A lone histidine sits in a short loop of the bacterial small ribosomal subunit protein bS20, just ahead of a helix studded with arginines. That loop and its neighboring helices form the site for a 63-residue minibinder. Every structure and outcome here comes from computation, and none from an assay.

The target: MPNHKSCEKRLRQEKKRSARNNYVKSTINTLSKKIRSGISLEEKQQLLNKIYSDLDKAAKRNIIHKRTASRRKARIANYVNNLSKEDQS

The starting binder, our first working design: PEEPAPGESPGEKRRRLSRMLDDALGIVEFVLKNAEKLSPEAMAYNLEEAASIIREVVEALNQ

Predicted structure:
Amino acid sequence: MPNHKSCEKRLRQEKKRSARNNYVKSTINTLSKKIRSGISLEEKQQLLNKIYSDLDKAAKRNIIHKRTASRRKARIANYVNNLSKEDQS
Amino acid sequence: PEEPAPGESPGEKRRRLSRMLDDALGIVEFVLKNAEKLSPEAMAYNLEEAASIIREVVEALNQ
Repeated sequence: MPNHKSCEKRLRQEKKRSARNNYVKSTINTLSKKIRSGISLEEKQQLLNKIYSDLDKAAKRNIIHKRTASRRKARIANYVNNLSKEDQS
Repeated sequence: PEEPAPGESPGEKRRRLSRMLDDALGIVEFVLKNAEKLSPEAMAYNLEEAASIIREVVEALNQ
């Protein structure tokens, strides 16, 4: 039968390739869903900073267009800012 | 920052929508120029934004 070491090496390499190919996109999508979940406003404000950083990094790496990054940042910031306004009633 | 200004005139609206279309075009051109280097997921991520811009323009034109 095939040896396990050869199978593990191939699986490990596929994992690494897949993670690199989707790292920034998967991270951004995951955080974008989390920031819109039922977490606290304070947690959302901290996630906003991380999403900004990840979007800027993706733009610098030519994974996303700078306009894509700017629009995503603006959309998420408006979401969080509108929640802050509602809390000030 | 392509939000309408309060009291926006029809001429200002057309100029704003034209700039938005130019942004969408730029994103599509970026994907085309980098097609061999971008993963399908990165291409889709960018194209989804271009499509969102175009949809916003169409919706504004139908108002």

The binder's first helix lays I27 and F30 against that histidine, H65. Its second helix brings Y45 and N46 alongside the same loop and points E49 and E56 at the target's arginines.

Binder I27 touches the target's H65 and R67. How is predicted binding affected by I27M? Negatively. Methionine keeps both contacts and reaches target T68, but binder E41 loses touch with target K25. The branched, less flexible isoleucine may simply fit better.

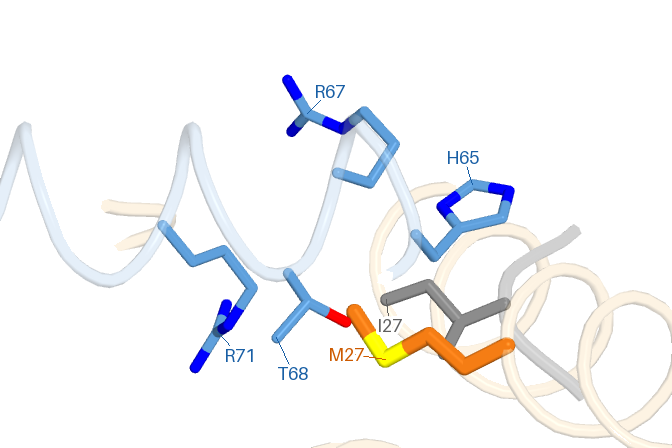
I27M beside target H65, R67 and T68, with the old side chain in gray, the new one in orange and target residues in blue. These views use one predicted model apiece and draw its polar contacts as dashes; the text goes by what most predictions agree on, which may be fewer bonds.

Binder L38 rests on target I63, while E49 forms salt bridges with the target's R71, R72 and R75. Does L38I+E49Y show enhanced predicted affinity over the working design? No, greatly diminished. The mutant cannot be placed on the target with confidence. Removing a negative charge from the arginine cluster is a likely cause, though L38I may contribute.

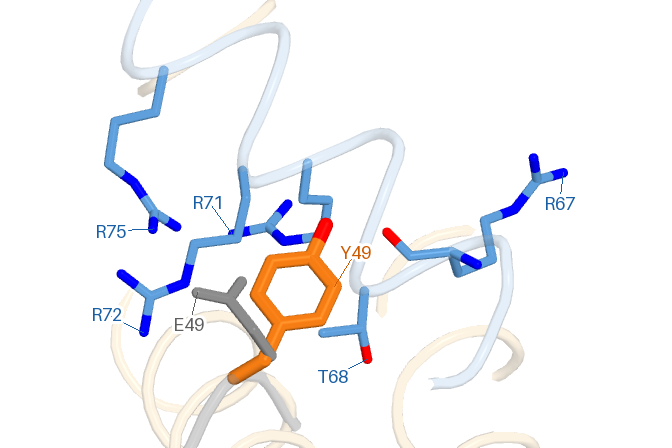
E49Y near target R71, R72 and R75, with the mutant laid onto the earlier design's pose.

Say we engineer Y45L+N46L into the binder, where Y45 touches target K25, I64, T68 and R72, and N46 hydrogen-bonds to target T68 and the backbone of I63 and H65. Gain, loss or no real change in modelled binding? A large loss, with no dependable pose. Leucine is about the size of asparagine, but its side chain makes no hydrogen bonds, which probably loosens the hold on the loop.

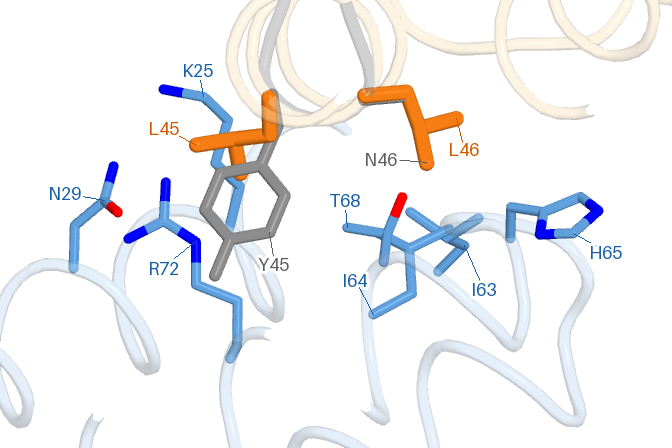
Y45L+N46L overlaid on the earlier pose, near target I63, I64, H65 and T68.

Binder F30 lies across the target loop from N62 to H65, and S52 only grazes target R71. How does F30N+S52A affect predicted binding? Very negatively. No clear arrangement of the two proteins emerges. A small polar amide is probably a poor stand-in for a broad aromatic ring, although S52A is not tested separately.

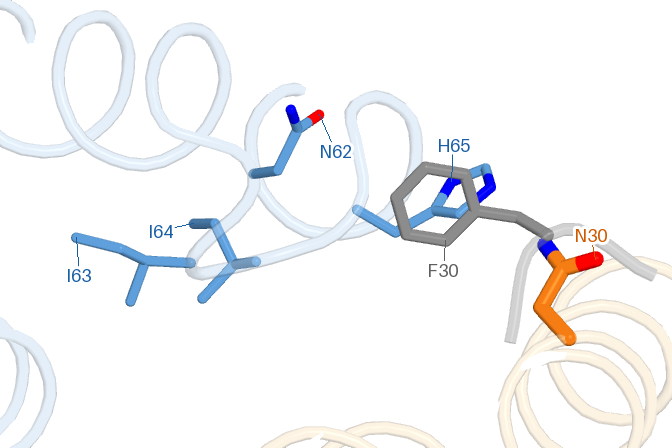
F30N beside target N62, I63, I64 and H65.

Does F30W+E41R enhance computed affinity, enlarging that ring and replacing a glutamate that touches target N22 and K25? No, it falls sharply, and the binder's placement becomes uncertain. Tryptophan may crowd the loop, arginine may be repelled by target K25, or both.

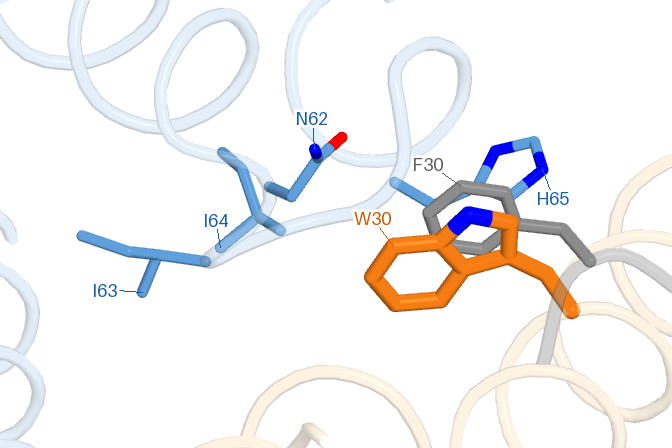
F30W with target residues N62 through H65.

Say we introduce D23L+E49L, where binder D23 pairs with target R67 and binder E49 with the arginine cluster. Gain, loss or little change in predicted binding? A heavy loss. There is no trustworthy pose to inspect, but leucine cannot form salt bridges, and this positively charged helix likely needs acidic partners.

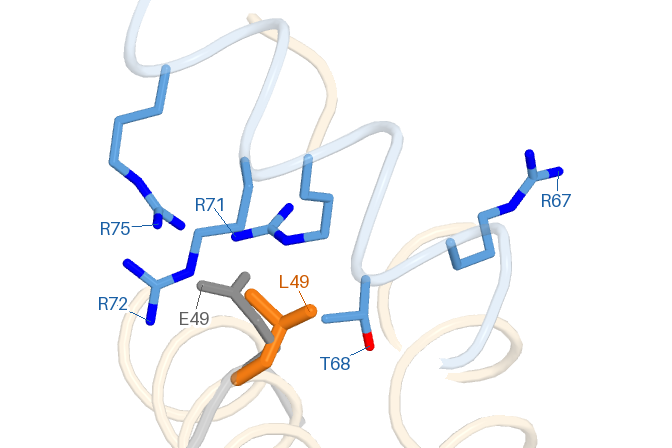
E49L superimposed on the earlier pose, among target T68, R71, R72 and R75.

Binder F30 and L38 both lean on the target loop, sharing I63. What does F30P+L38E do to modelled binding? It weakens it severely, leaving no convincing complex. Proline removes the ring and tends to disrupt helices, while glutamate puts a charge beside a hydrophobic side chain. Either could be responsible.

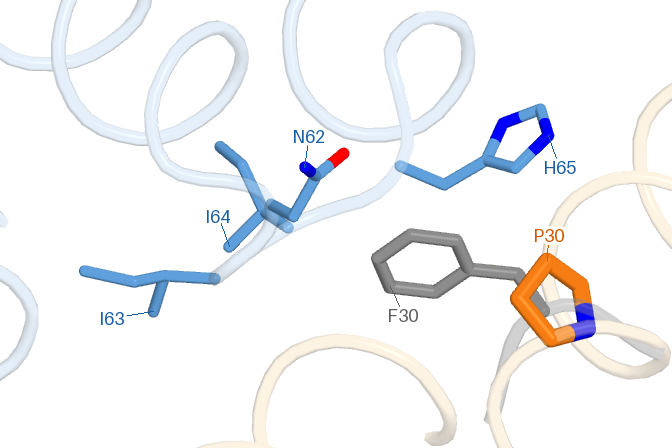
F30P laid onto the earlier pose, next to target N62, I63, I64 and H65.

Does I27M+Y45L raise predicted affinity, changing both the isoleucine on target H65 and R67 and the tyrosine between target K25 and R72? No, it lowers it. Methionine trades target H65 for T68, and leucine keeps target K25 and I64 but loses T68 and R72. The smaller leucine seems unable to span what the ring does.

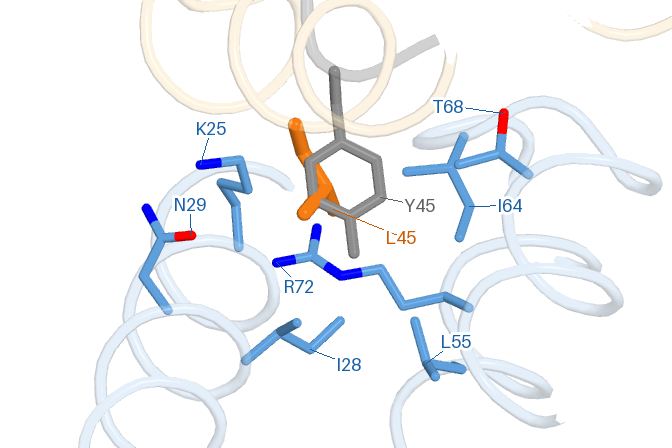
The Y45L substitution of I27M+Y45L, with target K25, I64, T68 and R72.

Say we make Y45L alone, replacing only the ring that touches target K25, I64, T68 and R72. Gain, loss or no real change in computed binding? Loss. This time leucine holds I64 and R72 and gives up K25 and T68. In both poses it covers only part of the tyrosine's footprint, which may explain the cost.

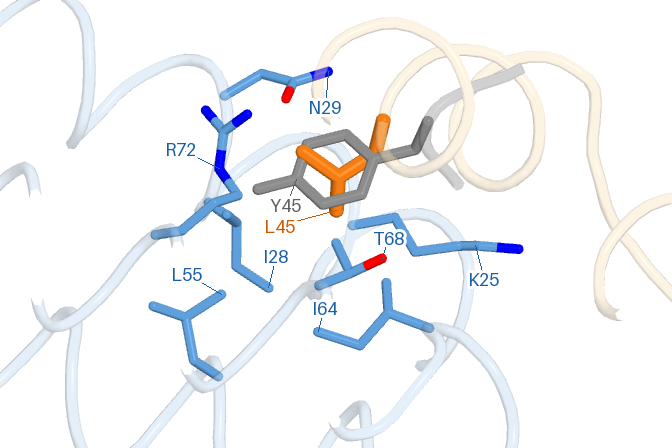
Y45L alone, with target K25, I64, T68 and R72.

How is predicted binding affected by Y45F+S52E, which removes that tyrosine's hydroxyl and replaces the serine skimming target R71? Positively, and this mutant becomes the working design. Binder F45 keeps target I64, T68 and R72 and now reaches V24, I28, N29 and L55, while binder E52 still hardly meets R71. Without its hydroxyl, the ring plausibly settles better into this largely hydrophobic pocket, though the added negative charge could also help.

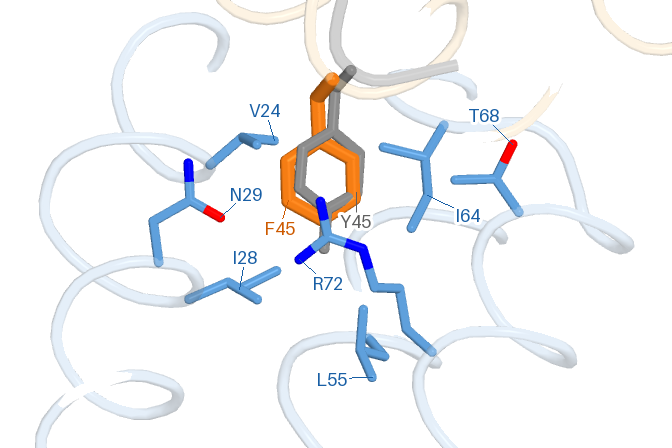
Y45F among target V24, I28, L55 and I64.

Binder E41 now touches only target K25. Does E41D show enhanced modelled affinity over the working design? Yes, and it is carried forward. Aspartate contacts target N22 and K25 and hydrogen-bonds to the backbone of V24 and K25, while binder S39 also meets N22. Being one carbon shorter apparently puts the carboxylate where backbone NH groups can reach it.

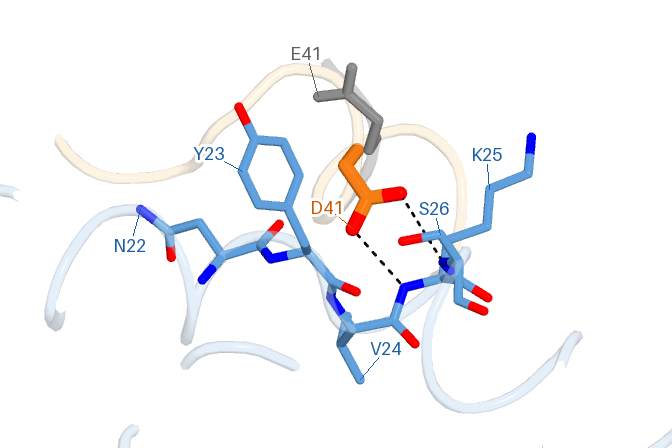
E41D beside target N22, V24 and K25.

Say we try D41E+F45K, lengthening that hydrogen-bonding aspartate again and replacing the ring against target I28, L55 and I64. Gain, loss or no real change in expected binding? A large loss, with no reliable placement. Going back to glutamate presumably costs something, and burying a charged lysine among hydrophobic residues likely costs more.

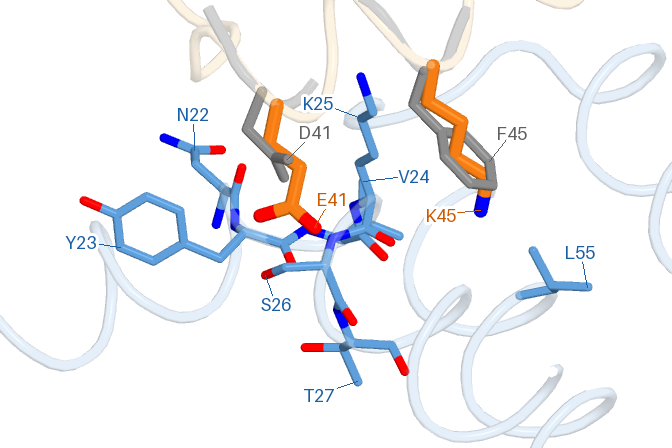
D41E+F45K overlaid on the earlier pose, with target N22, V24, K25 and L55.

Binder F45 fills the space bounded by target V24, I28, L55 and I64. How does F45W affect predicted binding? Very negatively. The binder no longer finds a well-defined position. Tryptophan is also aromatic and hydrophobic, so the likely trouble is the bulk of its double ring.

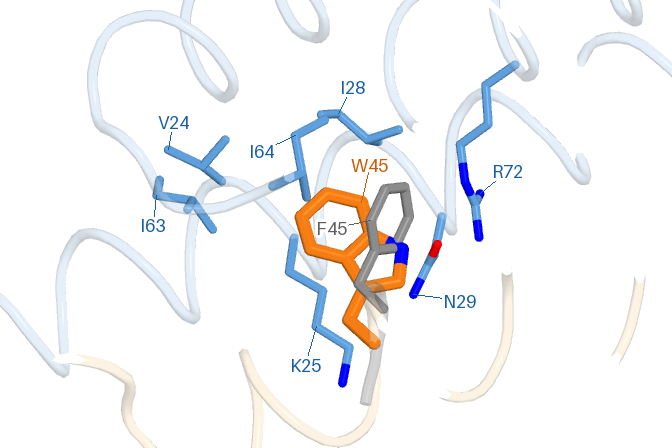
F45W near target V24, I28, I64 and R72.

Binder D41 hydrogen-bonds to the target backbone at V24 and K25. Does D41N enhance computed affinity? No, it diminishes it. Asparagine merely touches target K25, those hydrogen bonds disappear, and binder S39 leaves target N22. The two side chains are nearly the same shape, which suggests that the charged carboxylate matters as well as the length.

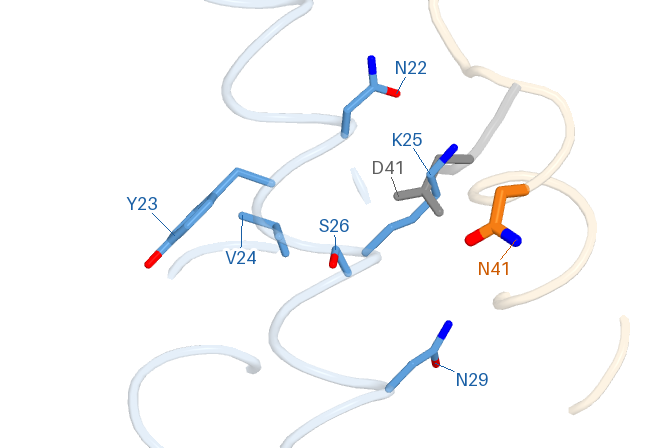
D41N with target N22, V24, K25 and S26.

Say we engineer in R14K+K37W, where binder R14 has no lasting contact with the target and K37 just brushes target N22. Gain, loss or no real change in predicted binding? Gain, and both substitutions join the working design. Tryptophan lies against target E14 and R17, while binder K14 still has no steady partner. Binder D41 adds a hydrogen bond to the backbone of target S26, and binder E49 loses its packing against target R72 but keeps the salt bridge. The broad ring probably helps by extending the interface over two long side chains, though neither substitution is tested alone.

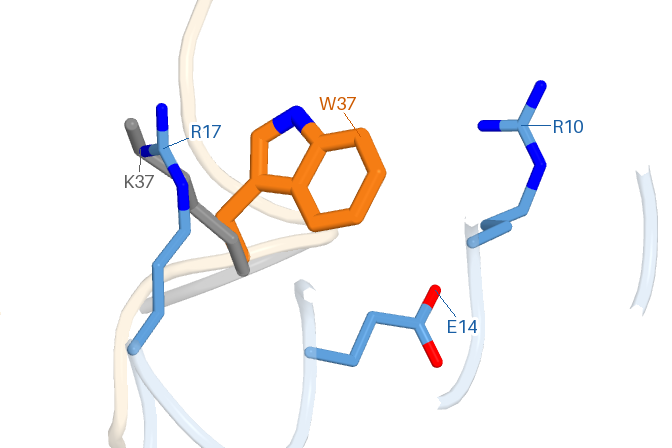
K37W beside target R10, E14 and R17, with the old binder laid onto the new pose.

Binder L38 sits on target I63, and D41 now grips the target backbone from V24 to S26. How is modelled binding affected by L38H+D41T? It drops steeply. Histidine keeps target I63 and hydrogen-bonds to the backbone of N62, but threonine makes no stable contact, and binder E48 loses a salt bridge to target K25. The new hydrogen bond seems small compensation for the aspartate's network.

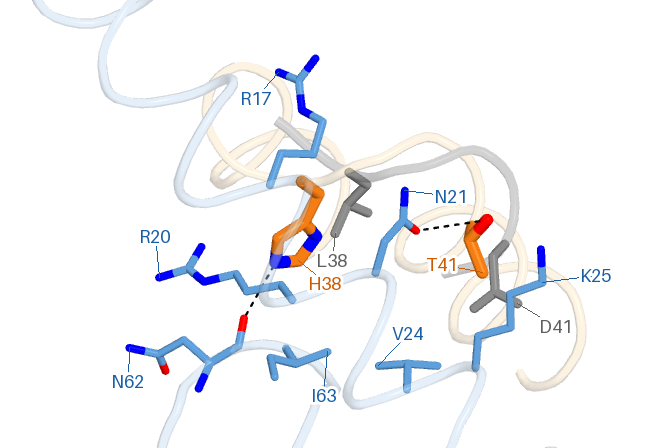
L38H+D41T with target V24, K25, N62 and I63.

Does D23E+E49Y improve predicted affinity, altering the acid paired with target R67 and the one paired with R71, R72 and R75? No, it is much reduced. Glutamate still touches R67, and tyrosine lies against target R67, T68 and R71, but neither forms a salt bridge. Binder E52 picks one up with R71 as binder I53 loses contact there. Packing alone appears unable to replace well-placed charges.

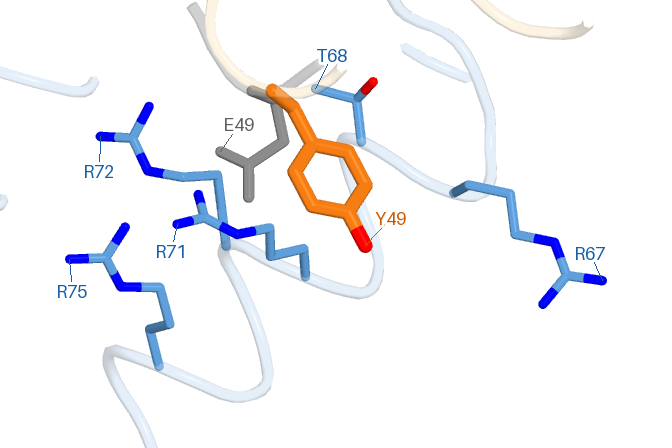
E49Y among target R67, T68, R71, R72 and R75.

Say we make F45W+E48D, enlarging the ring in the target's pocket and shortening the glutamate paired with target K25. Gain, loss or little change in computed binding? A large loss, and the pose is unresolved. Tryptophan alone does similar damage in an earlier working design, so this says little about E48D.

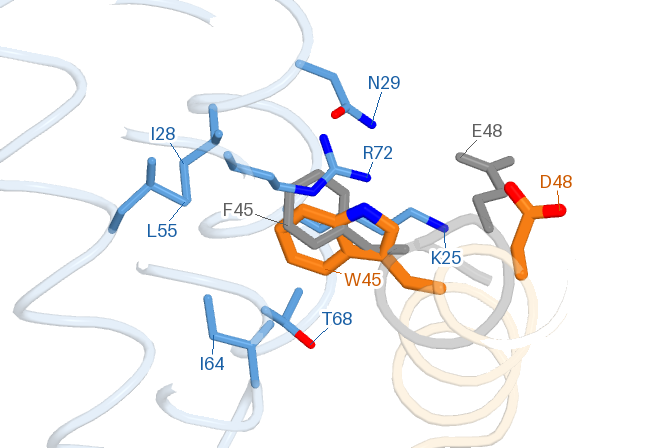
F45W+E48D near target K25, I28, L55 and I64.

Binder F45 contacts target K25, I28, L55, I64, T68 and R72. How is predicted binding affected by F45Y, which restores the original tyrosine? Very negatively. The ring keeps all those neighbors except K25, so the contacts hardly explain the size of the drop. The hydroxyl is the only chemical difference, and it may be costly to bury in this pocket.

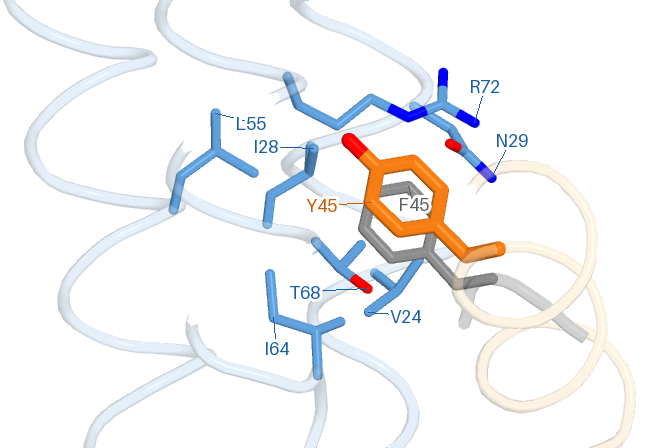
F45Y among target I28, L55, I64, T68 and R72.

The best design overall is R14K+K37W+E41D+Y45F+S52E. It is predicted to bind far better than the start, with a confidently modelled interface.

Its sequence: PEEPAPGESPGEKKRRLSRMLDDALGIVEFVLKNAEWLSPDAMAFNLEEAAEIIREVVEALNQ

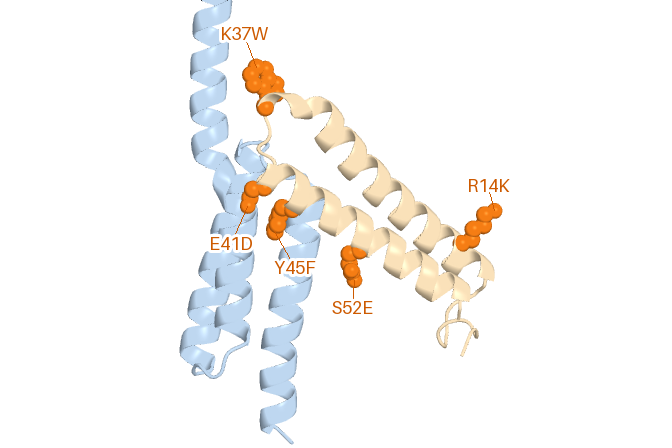
The whole final complex, with the target in pale blue, the binder in pale orange and side chains that differ from the start as orange spheres.

For this target, the predictions favor phenylalanine at binder position 45, fitted against target I28, L55 and I64. Leucine, tyrosine and tryptophan all fare worse there, as does a mutant carrying lysine. They also favor aspartate at binder position 41 to meet the target backbone from V24 to S26, ahead of the longer glutamate or neutral asparagine.

The evidence elsewhere comes mostly from paired substitutions, so it is less specific. Along the target's histidine loop, it supports keeping binder I27, F30 and L38 for packing and N46 for hydrogen bonds. Binder D23 and E49 supply the acids for the target's arginines, and tryptophan at binder position 37 appears to add useful contact with target E14 and R17. The changes to avoid are trading those acids for uncharged side chains, disturbing the backbone hydrogen bonds, and putting extra bulk or polarity into the phenylalanine's pocket.